Student: This site poses a two-sided problem. It is a helical surface where greasy side chains, methionine and leucine above all, sit among several arginines and a lysine. A binder has to cover the grease without leaving the positive charges unanswered. The target is the toxin component of a toxin-antitoxin system, a PIN-family protein from an Anaerolineae bacterium, and the binder is a 90-residue miniprotein.
Target: MPTAVIDLTEMVRMAMQGPKRSLLFKAWESRAFVWITSEKIVAEFIEVAHRPKLQRMIRPLVLDAVVEAIRINSRFVTPAAKFPPCRDPKDNIIIATAVAAQSDFIVTSDNDMLDDEALSLALSEYHIRAILPSEFLDLL
Starting binder: GLFEEFDPELKEVLSKYDENDEDIEEFIENLTDSLFYKDKSSEEELLELAEFAFYPEFKEKLEKKGYSEEEIKKIFRATAKFVFKKEGLI

Computed backbone of the complex, before any changes:
């Protein structure tokens, strides 16, 4: 069963789409992969999801249900202290979590992670692949 | 067809493509259900949210059907605008 860390932007998109429409959430709910995360990632997700602009499309009860599901059914790890850094420091928590768990994938739409050849090479030494959500879903 | 009530801008964009496209119909339904606040808002703000939530999957689905990225952007934006008007948001 593949293991994956899901980046913050994809978690926010899941909350906006909702659990009935998000293909990534539905795949997880059907147990097609193991979702790896950390308290730092979830805390930041909650903070971002409460921003007024996003609340137009994030239903509060849906957000609560998604957070509850993550806390109950995902695998939590403590982020690694040593990891290959990303050009954008905001993504370092995602990489550090994936390294700590030795996850198979980082699911992201971020070109700073997908198109950085040096980062991709460094992650491959950990057997970690940064991958688009749609490409990840096609593997399942 | 299903789209005969669409505004003229959307009809013009869709006249070159299948107006009964199931991916476009699905996007309309998903966006409509996601817009639960009914207050009037700027079109630009609403479009930004819709693009964030739905554009990556929409783009990929239509690329597999042979649409160019320029065509996909036009269809997405025209369709989203139709939904915003239909829901009274603009």
């Amino acid at each position: 069963m593949p293991t994956a860390v899901i980046d913050l932007t994809e978690m926010v998109r899941m909350a906006m789409q909702g659990p009935k429409r998000s293909l990534l959430f539905k795949a997880w709910e059907s147990r097609a992969f193991v979702w790896i995360t950390s308290e730092k990632i979830v805390a930041e997700f909650i903070e971002v999801a409460h921003r007024p602009k996003l609340q137009r499309m994030i239903r509060p009860l849906v957000l609560d249900a998604v957070v509850e599901a993550i806390r109950i059914n995902s695998r939590f790890v403590t982020p690694a202290a040593k990891f290959p850094p990303c050009r954008d420091p905001k993504d370092n928590i995602i990489i550090a979590t994936a390294v700590a768990a030795q996850s198979d994938f980082i699911v992201t739409s971020d070109n700073d992670m997908l198109d950085d050849e040096a980062l991709s090479l460094a992650l491959s030494e950990y057997h970690i692949r940064a991958i688009l959500p749609s490409e990840f879903l096609d593997l399942l | 067809g299903l789209f005969e009530e669409f505004d003229p801008e959307l009809k013009e964009v869709l006249s070159k493509y299948d107006e009964n496209d199931e991916d476009i119909e699905e996007f309309i339904e998903n966006l409509t259900d996601s817009l639960f606040y009914k207050d009037k808002s700027s079109e630009e703000e609403l479009l930004e949210l819709a693009e964030f939530a739905f554009y990556p999957e929409f783009k990929e689905k239509l690329e597999k059907k042979g649409y160019s990225e320029e065509e996909i952007k036009k269809i997405f934006r025209a369709t989203a605008k139709f939904v915003f008007k239909k829901e009274g948001l603009i």
How does the starting binder meet the site?

Tutor: Everything we discuss, structures and binding outcomes alike, is estimated by computation; none of it has been measured. In the starting model, binder helix 3 supplies most of the greasy contact: Leu49, Phe52, Ala53 and Phe54 lie against target residues such as Met16 and Met57. Binder acids answer the charges: Asp33 pairs with target Arg21, Glu45 with Arg56 and Glu48 with Lys53. The loop residues Phe36 and Tyr37 rest on Arg56.

Student: Take p.Ala53Tyr, in the middle of binder helix 3. The alanine packs against target Met16, and its backbone hydrogen-bonds to Gln17. True or false: this replacement would boost the binder's affinity for the target?

Tutor: False; predicted affinity goes down, and by a lot. The working design stays as it is. The model no longer places Tyr53 reliably, so its contacts can't be read. A likely reason is size: tyrosine is far bulkier than the alanine it replaces.

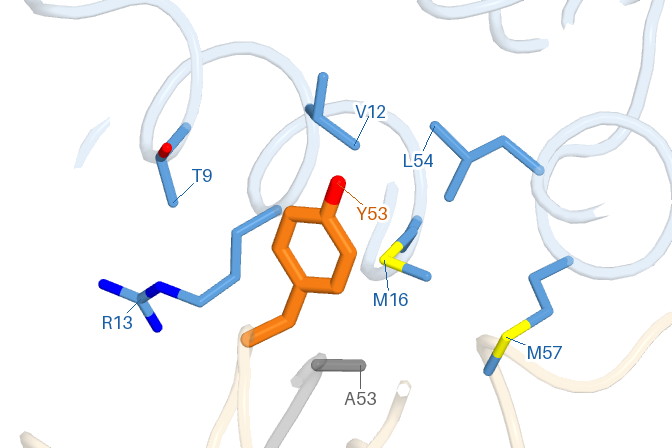
Close-up of p.Ala53Tyr, with the old side chain in gray, the new one in orange and target residues including Arg13, Met16 and Met57 in blue. Only one of the repeated predictions is pictured each time, with dashes for its possible hydrogen bonds; a bond that most other predictions lack is treated as absent in the text.

Student: Now a double variant, p.Phe52Trp with p.Ala53Phe. Phe52 packs on target Thr9, Val12, Arg13 and Met16, with a backbone hydrogen bond to Arg13; Ala53 has the Met16 and Gln17 contacts already described. Is the pair favourable or unfavourable for binding?

Tutor: Unfavourable, with a large predicted loss, so neither replacement is kept. Neither new side chain settles into a trustworthy position. Both are bigger than what they replace, and crowding is a reasonable inference, but the pair can't tell us which one does the harm.

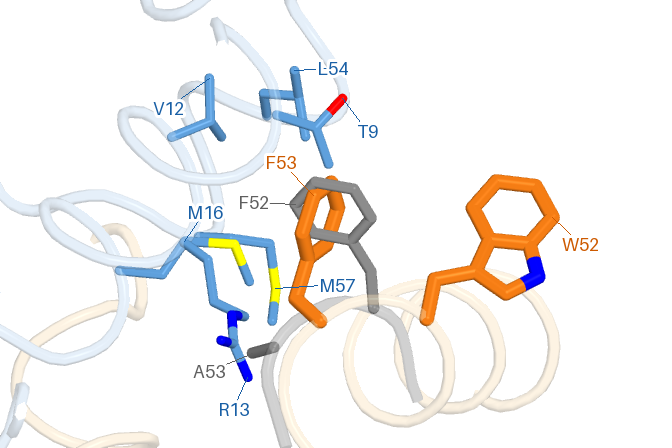
Close-up of p.Phe52Trp and p.Ala53Phe beside target Thr9, Val12, Arg13 and Met16.

Student: Next along helix 3 is p.Phe54Thr. The phenylalanine packs on target Gln17 and Met57. Would threonine strengthen how the binder grips the target?

Tutor: No, it is predicted to weaken the grip severely, and Phe54 remains. The model gives no dependable placement for Thr54. Threonine is smaller, more polar and has no ring, so it probably offers Met57 much less greasy surface.

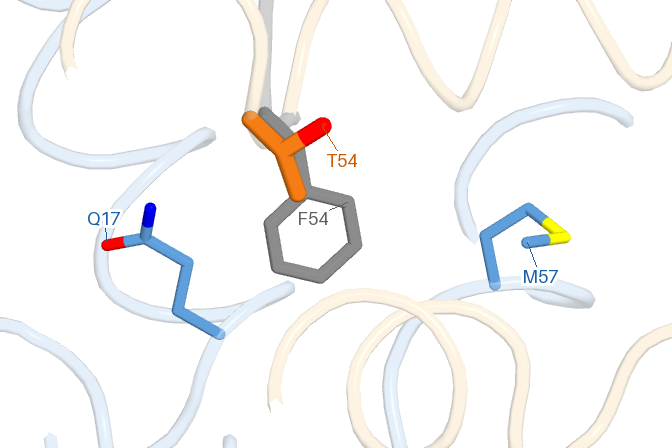
Close-up of p.Phe54Thr with target Gln17 and Met57.

Student: In the loop before helix 3, consider p.Tyr37Trp. The tyrosine lies against target Arg56. Does the replacement make this a weaker binder of the target?

Tutor: No, binding is predicted to be about unchanged, and the working design keeps its tyrosine. Trp37 still packs on Arg56, although binder Phe54 loses its contact with Met57. Both residues are large aromatics, which may be why the swap is tolerated.

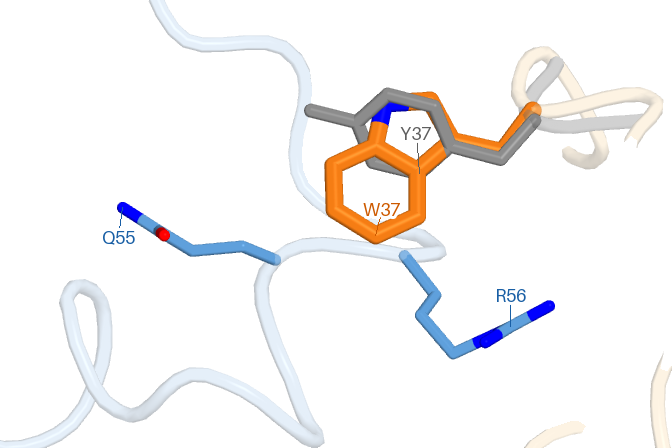
Close-up of p.Tyr37Trp with target Gln55 and Arg56.

Student: On binder helix 2, Leu31 only grazes target Met57. Is the p.Leu31Trp variant expected to keep, gain or lose binding?

Tutor: It is likely to lose binding, a plain drop rather than a collapse, so Leu31 stays. Trp31's position is too uncertain to interpret. Tryptophan's extra bulk may be hard to fit here, though no contact confirms that.

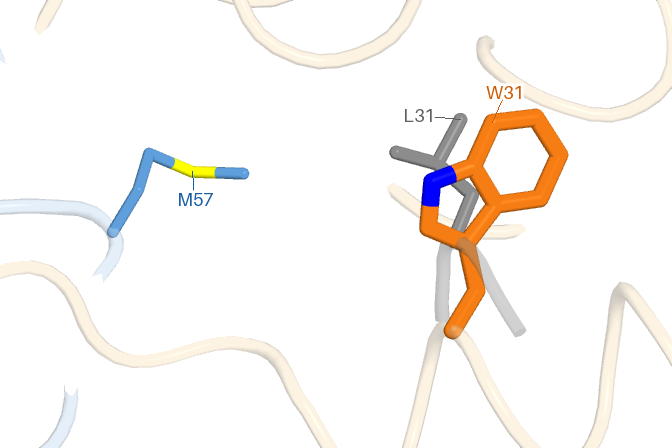
Close-up of p.Leu31Trp with target Met57.

Student: Consider p.Phe36Glu together with p.Glu45Asp. Phe36, in the loop, packs on target Arg56, Ile58 and Arg59; Glu45, on helix 3, forms a salt bridge with Arg56. True or false: this pair would boost affinity?

Tutor: False; predicted affinity stays level, and the working design is left alone. Glu36 keeps only a hydrogen bond between its backbone and that of Arg56, while Asp45 loses the salt bridge and just brushes Lys53. On paper those are losses, and the contacts don't show what makes up for them.

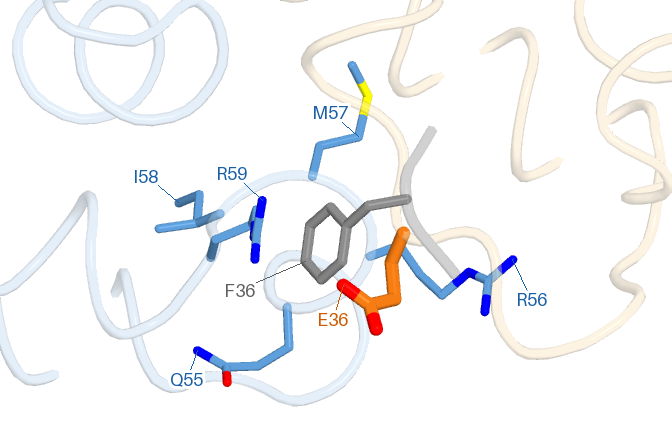
Close-up of p.Phe36Glu with target Arg56, Ile58 and Arg59.

Student: At the same loop position, p.Phe36Tyr starts from the same phenylalanine contacts with Arg56, Ile58 and Arg59. Is it favourable or unfavourable?

Tutor: Favourable: a plain predicted improvement, so Tyr36 enters the working design. It packs on target Arg59 and Pro60, and its backbone hydrogen-bonds with that of Arg56; the Ile58 contact goes. Tyrosine keeps the aromatic ring and adds a polar hydroxyl, which may suit a spot that is part greasy, part charged.

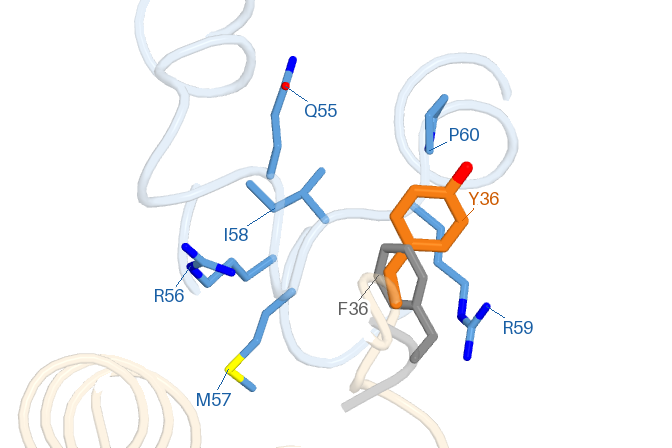
Close-up of p.Phe36Tyr with target Arg56, Ile58, Arg59 and Pro60.

Student: With Tyr36 in place, binder Leu49 on helix 3 packs on target Lys53, Arg56 and Met57. Would p.Leu49Val strengthen the grip?

Tutor: No, the predicted grip weakens greatly, and leucine is retained. Val49 can't be placed with confidence. Valine is greasy too but smaller, so it probably covers less of this surface.

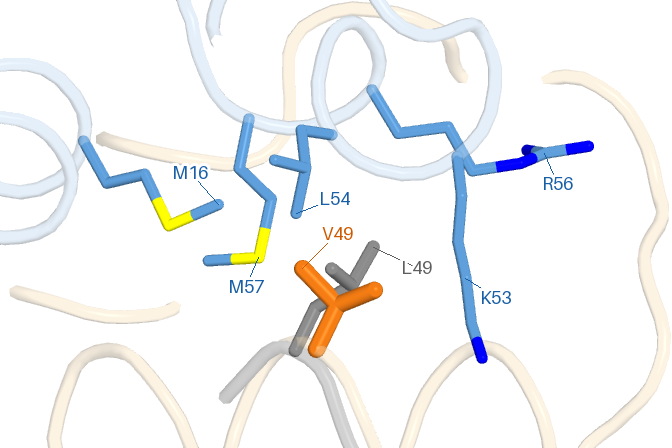
Close-up of p.Leu49Val with target Lys53, Arg56 and Met57.

Student: Two helix 2 replacements come together: p.Glu29Lys and p.Ser34Asp. Glu29 has no lasting contact with the target, and Ser34 lightly touches Met16, Arg56, Met57 and Arg59. Does the pair make a weaker binder?

Tutor: Yes, much weaker by prediction, and both original residues stay. The model is unsure of both new side chains. Lysine adds positive charge facing an already positive site, which may hurt, but the two effects are not separated.

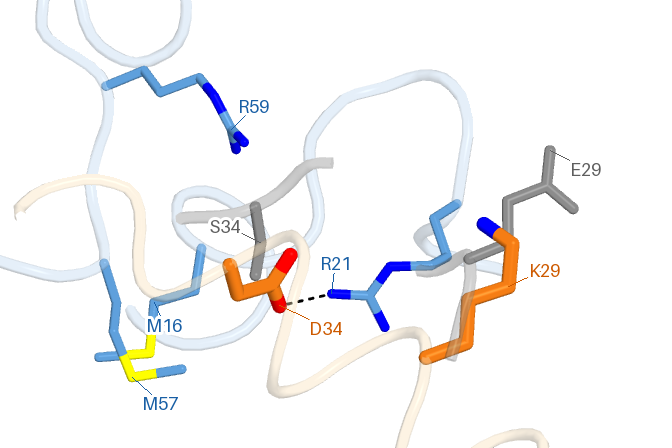
Close-up of p.Glu29Lys and p.Ser34Asp with target Met16, Arg21, Met57 and Arg59.

Student: Loop residue Leu35 lightly touches target Arg56, Met57 and Arg59. Is p.Leu35Ala expected to keep, gain or lose binding?

Tutor: Likely to lose binding, by a plain margin, so the leucine stays. Ala35 has a backbone hydrogen bond to Arg59, but neighbours suffer: Tyr36 loses its backbone bond with Arg56, Tyr37 its packing on Gln55, and Phe54 its packing on Met57. Alanine's smaller greasy surface may hold this region less well.

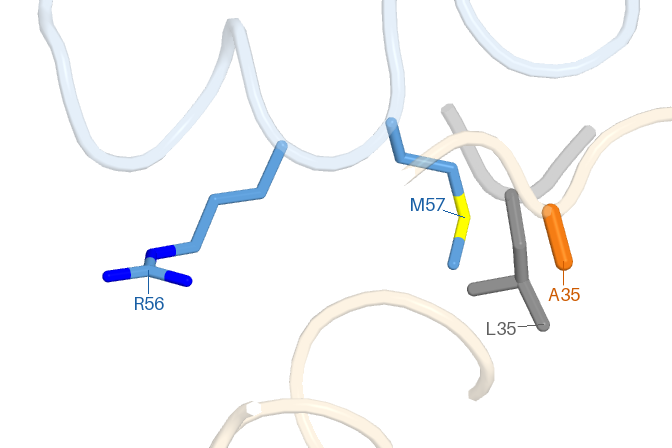
Close-up of p.Leu35Ala with target Arg56 and Met57.

Student: Back on helix 3, p.Phe54Met swaps one greasy residue for another where phenylalanine packs on target Gln17 and Met57. True or false: affinity would rise?

Tutor: False; predicted affinity falls sharply, and Phe54 is kept. Met54 makes no lasting contact with the target. Binder Leu49 gains target Leu54 but loses Met57, and binder Glu57 loses Leu23. Like threonine, methionine has no ring, so an aromatic side chain seems to matter here.

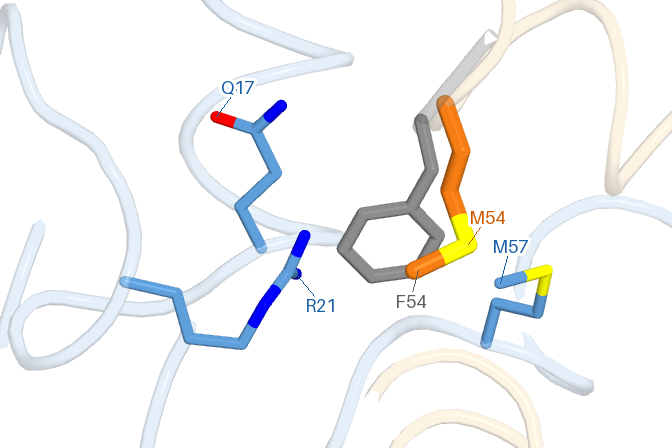
Close-up of p.Phe54Met with target Gln17, Arg21 and Met57.

Student: Consider p.Leu49Glu with p.Ala53Arg, both on helix 3. Leu49 packs on Lys53, Arg56 and Met57; Ala53 packs on Met16 and bonds to Gln17 through its backbone. Favourable or unfavourable?

Tutor: Unfavourable, with a large predicted loss; neither is adopted. Both new side chains are too poorly resolved to interpret. Putting charge where greasy residues pack is a plausible cause, though the shares of Glu49 and Arg53 remain unknown.

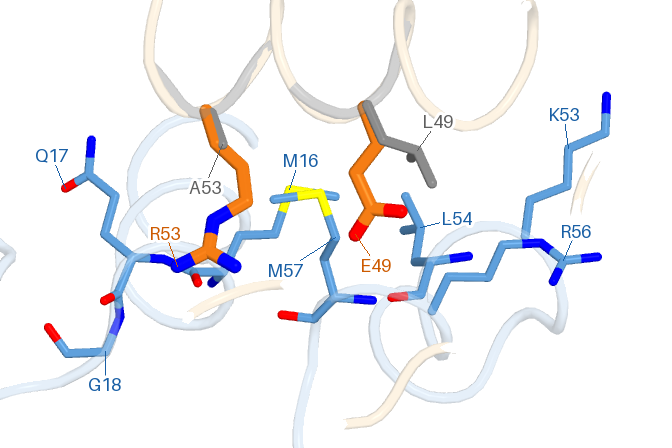
Close-up of p.Leu49Glu and p.Ala53Arg, laid onto the earlier design's pose, with target Met16, Gln17, Lys53, Arg56 and Met57.

Student: Another helix 3 pair is p.Leu46Phe with p.Glu57Asp. Leu46 only skims target Arg56, while Glu57 packs on Leu23. Would the pair strengthen the grip?

Tutor: No, it is predicted to weaken it plainly, and the working design is unchanged. Phe46 finds no stable target contact; Asp57 trades Leu23 for a hydrogen bond to Gln17. Tyr36 gains Ile58 and Glu45 gains Arg56, but Tyr36 loses its backbone bond with Arg56, Tyr37 loses Gln55 and Leu49 loses Arg56. Aspartate's shorter side chain may explain the lost Leu23 contact, but not necessarily the whole result.

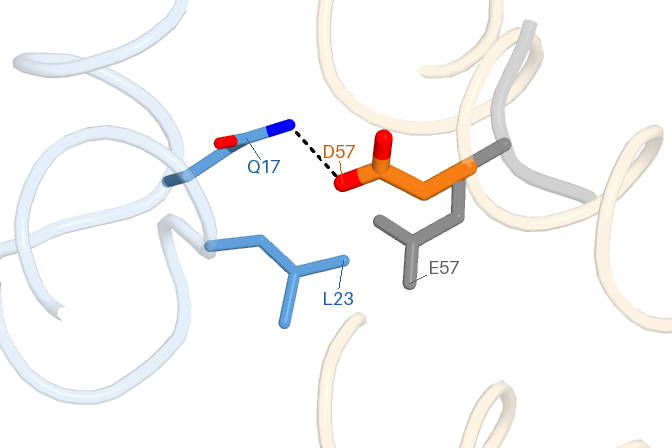
Close-up of p.Glu57Asp with target Gln17 and Leu23.

Student: In the loop, p.Leu35Asp joins p.Tyr37Gln. Leu35 lightly touches Arg56, Met57 and Arg59; Tyr37 packs on Gln55 and Arg56. Does this make a weaker binder?

Tutor: Yes, far weaker by prediction, so Leu35 and Tyr37 both stay. No reliable contacts can be read for either newcomer. Two greasy or aromatic surfaces become polar at once, a likely handicap, but the blame can't be divided.

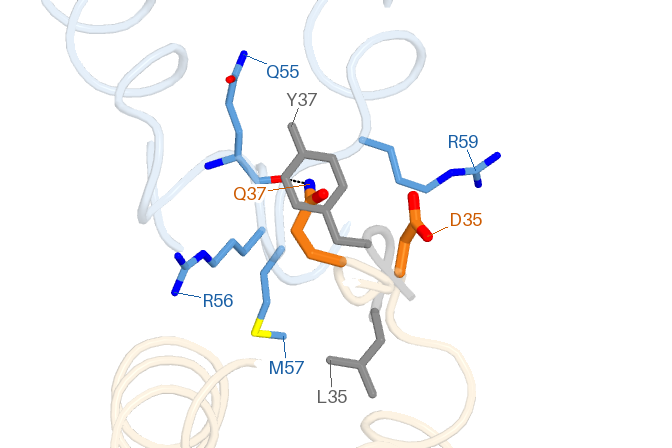
Close-up of p.Leu35Asp and p.Tyr37Gln with target Gln55, Arg56, Met57 and Arg59.

Student: At position 53, p.Ala53Gly removes the small side chain that packs on target Met16. Is this variant expected to keep, gain or lose binding?

Tutor: Likely to gain binding, a plain improvement, so Gly53 joins Tyr36 in the working design. The backbone hydrogen bond to Gln17 survives. Binder Leu31 and Leu35 now pack on Met57, and Leu49 on Leu54, while Leu49 loses Arg56 and Phe54 loses Met57. The smallest residue may leave its neighbours more room to settle, in keeping with the losses seen in variants with bulkier residues here.

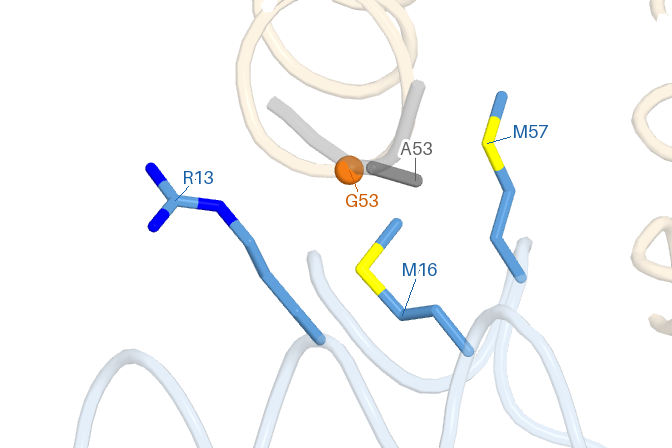
Close-up of p.Ala53Gly with target Arg13, Met16 and Met57.

Student: On binder helix 4, p.Thr79Ser and p.Phe82Trp come together. Neither original residue has a lasting target contact. True or false: the pair would boost affinity?

Tutor: True; predicted affinity goes up plainly, and both replacements are carried forward. Neither new residue reaches the target either. The one change at the interface is that binder Ser34 now packs on Met57. That hardly explains the gain, and the pair doesn't reveal which replacement matters.

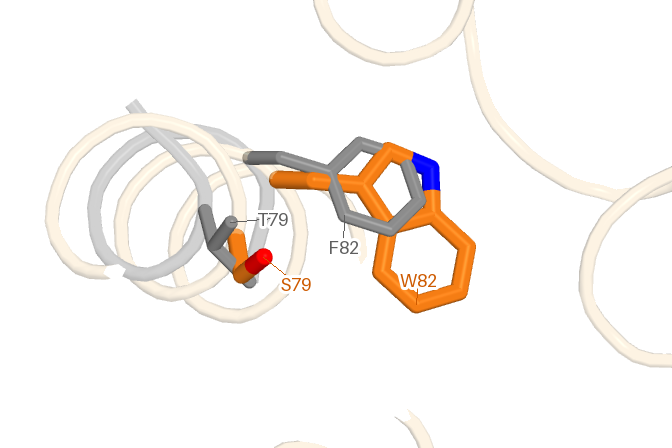
Close-up of p.Thr79Ser and p.Phe82Trp, with no target residue near enough to be drawn.

Student: Also on helix 4, p.Glu87Lys reverses a charge at a residue without lasting target contact. Favourable or unfavourable?

Tutor: Unfavourable, and the predicted loss is large; Glu87 stays. Lys87 doesn't touch the target, yet Ser34 loses Met57, Leu35 its backbone bond to Arg59, and Leu49 its packing on Met16. Asn30 gains a hydrogen bond to Arg21. Added positive charge may suit this arginine-rich site poorly even at a distance, but that is only an inference.

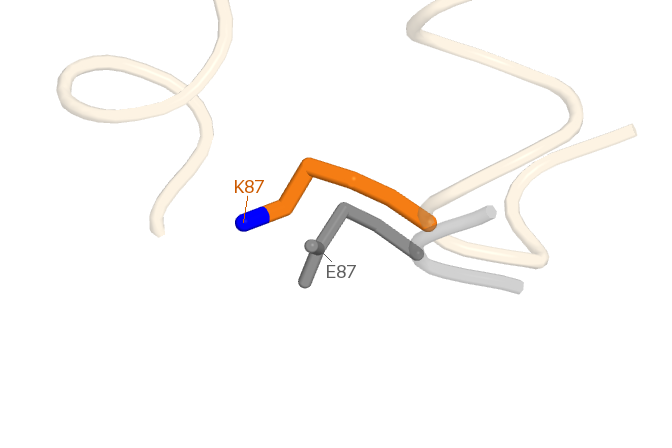
Close-up of p.Glu87Lys, with no target residue near enough to be drawn.

Student: Consider p.Asp39Thr with p.Glu60Gln. Loop residue Asp39 makes a backbone hydrogen bond to Arg56, and Glu60, on helix 3, skims Ser134. Would the pair strengthen the grip?

Tutor: No, predicted binding stays roughly where it was, and neither is adopted. Thr39 is left with a faint touch on Arg56, while Gln60 packs on Ser134. A small loss and a small gain may cancel out.

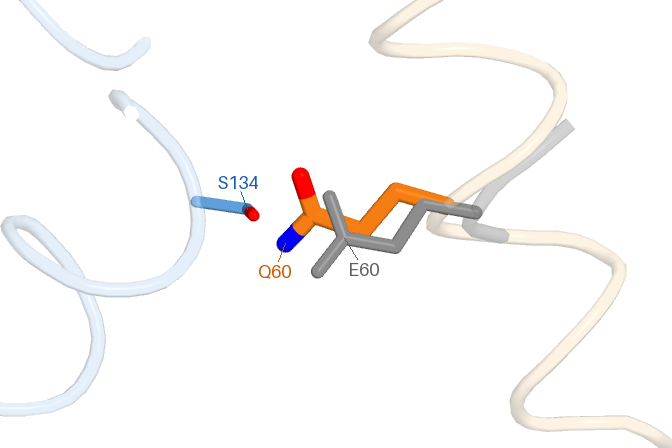
Close-up of p.Glu60Gln with target Ser134.

Student: Now p.Ala50His, on helix 3, with p.Phe84Ile, on helix 4. Both original residues pack on target Met57. Does the pair make a weaker binder?

Tutor: Yes, much weaker by prediction, so both are turned down. His50 barely reaches Met57 and Ile84 has no lasting contact. Leu31 and Ser34 also leave Met57, and Tyr36 loses its backbone bond with Arg56. Ser34's new side-chain bond to the backbone of Gln17 and Tyr36's packing on Ile58 don't make up for this. Lost greasy cover over Met57 is the likely theme, with the two contributions unseparated.

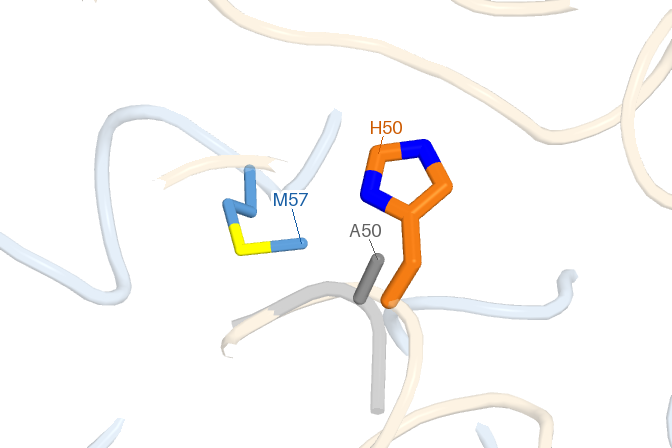
Close-up of p.Ala50His with target Met57.

Student: Which design stands at the end?

Tutor: The one carrying p.Phe36Tyr, p.Ala53Gly, p.Thr79Ser and p.Phe82Trp, predicted to bind far better than the starting binder.
Final binder: GLFEEFDPELKEVLSKYDENDEDIEEFIENLTDSLYYKDKSSEEELLELAEFGFYPEFKEKLEKKGYSEEEIKKIFRASAKWVFKKEGLI

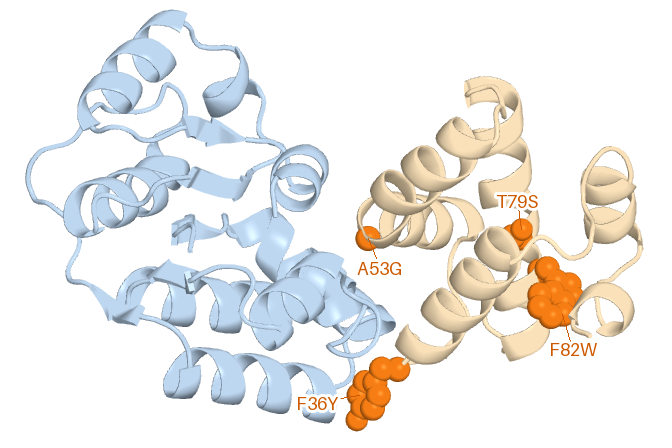
The whole final complex, with the target in pale blue, the binder in pale orange and the side chains that differ from the start as orange spheres.

Student: So what does this target want from a binder?

Tutor: The predictions favor a greasy helix 3 with one very small residue in it. Position 53 does best as glycine; alanine is workable, and every bulkier choice loses, though phenylalanine and arginine were only tried in pairs. Position 54 wants phenylalanine, since threonine and methionine both fail badly. Position 49 wants leucine: valine alone is much worse, and glutamate fares badly in a pair. Phe52 covers Thr9, Val12, Arg13 and Met16, but its one replacement came with another, so its own weight is unproven.

Around Met57, the predictions favor leucine at 31 and 35, and probably alanine at 50 and phenylalanine at 84, though those two were only changed together. In the loop, tyrosine suits position 36, and position 37 accepts tyrosine or tryptophan.

For the charges, Asp33 pairs with target Arg21 in the final model, though no variant tests it. Avoid adding positive charge: lysine at 87 is costly even without touching the target, and lysine at 29 appears in a losing pair. Avoid, too, trading greasy contacts for polar ones near Met57. The helix 4 pair at 79 and 82 is worth keeping, but its benefit remains unexplained.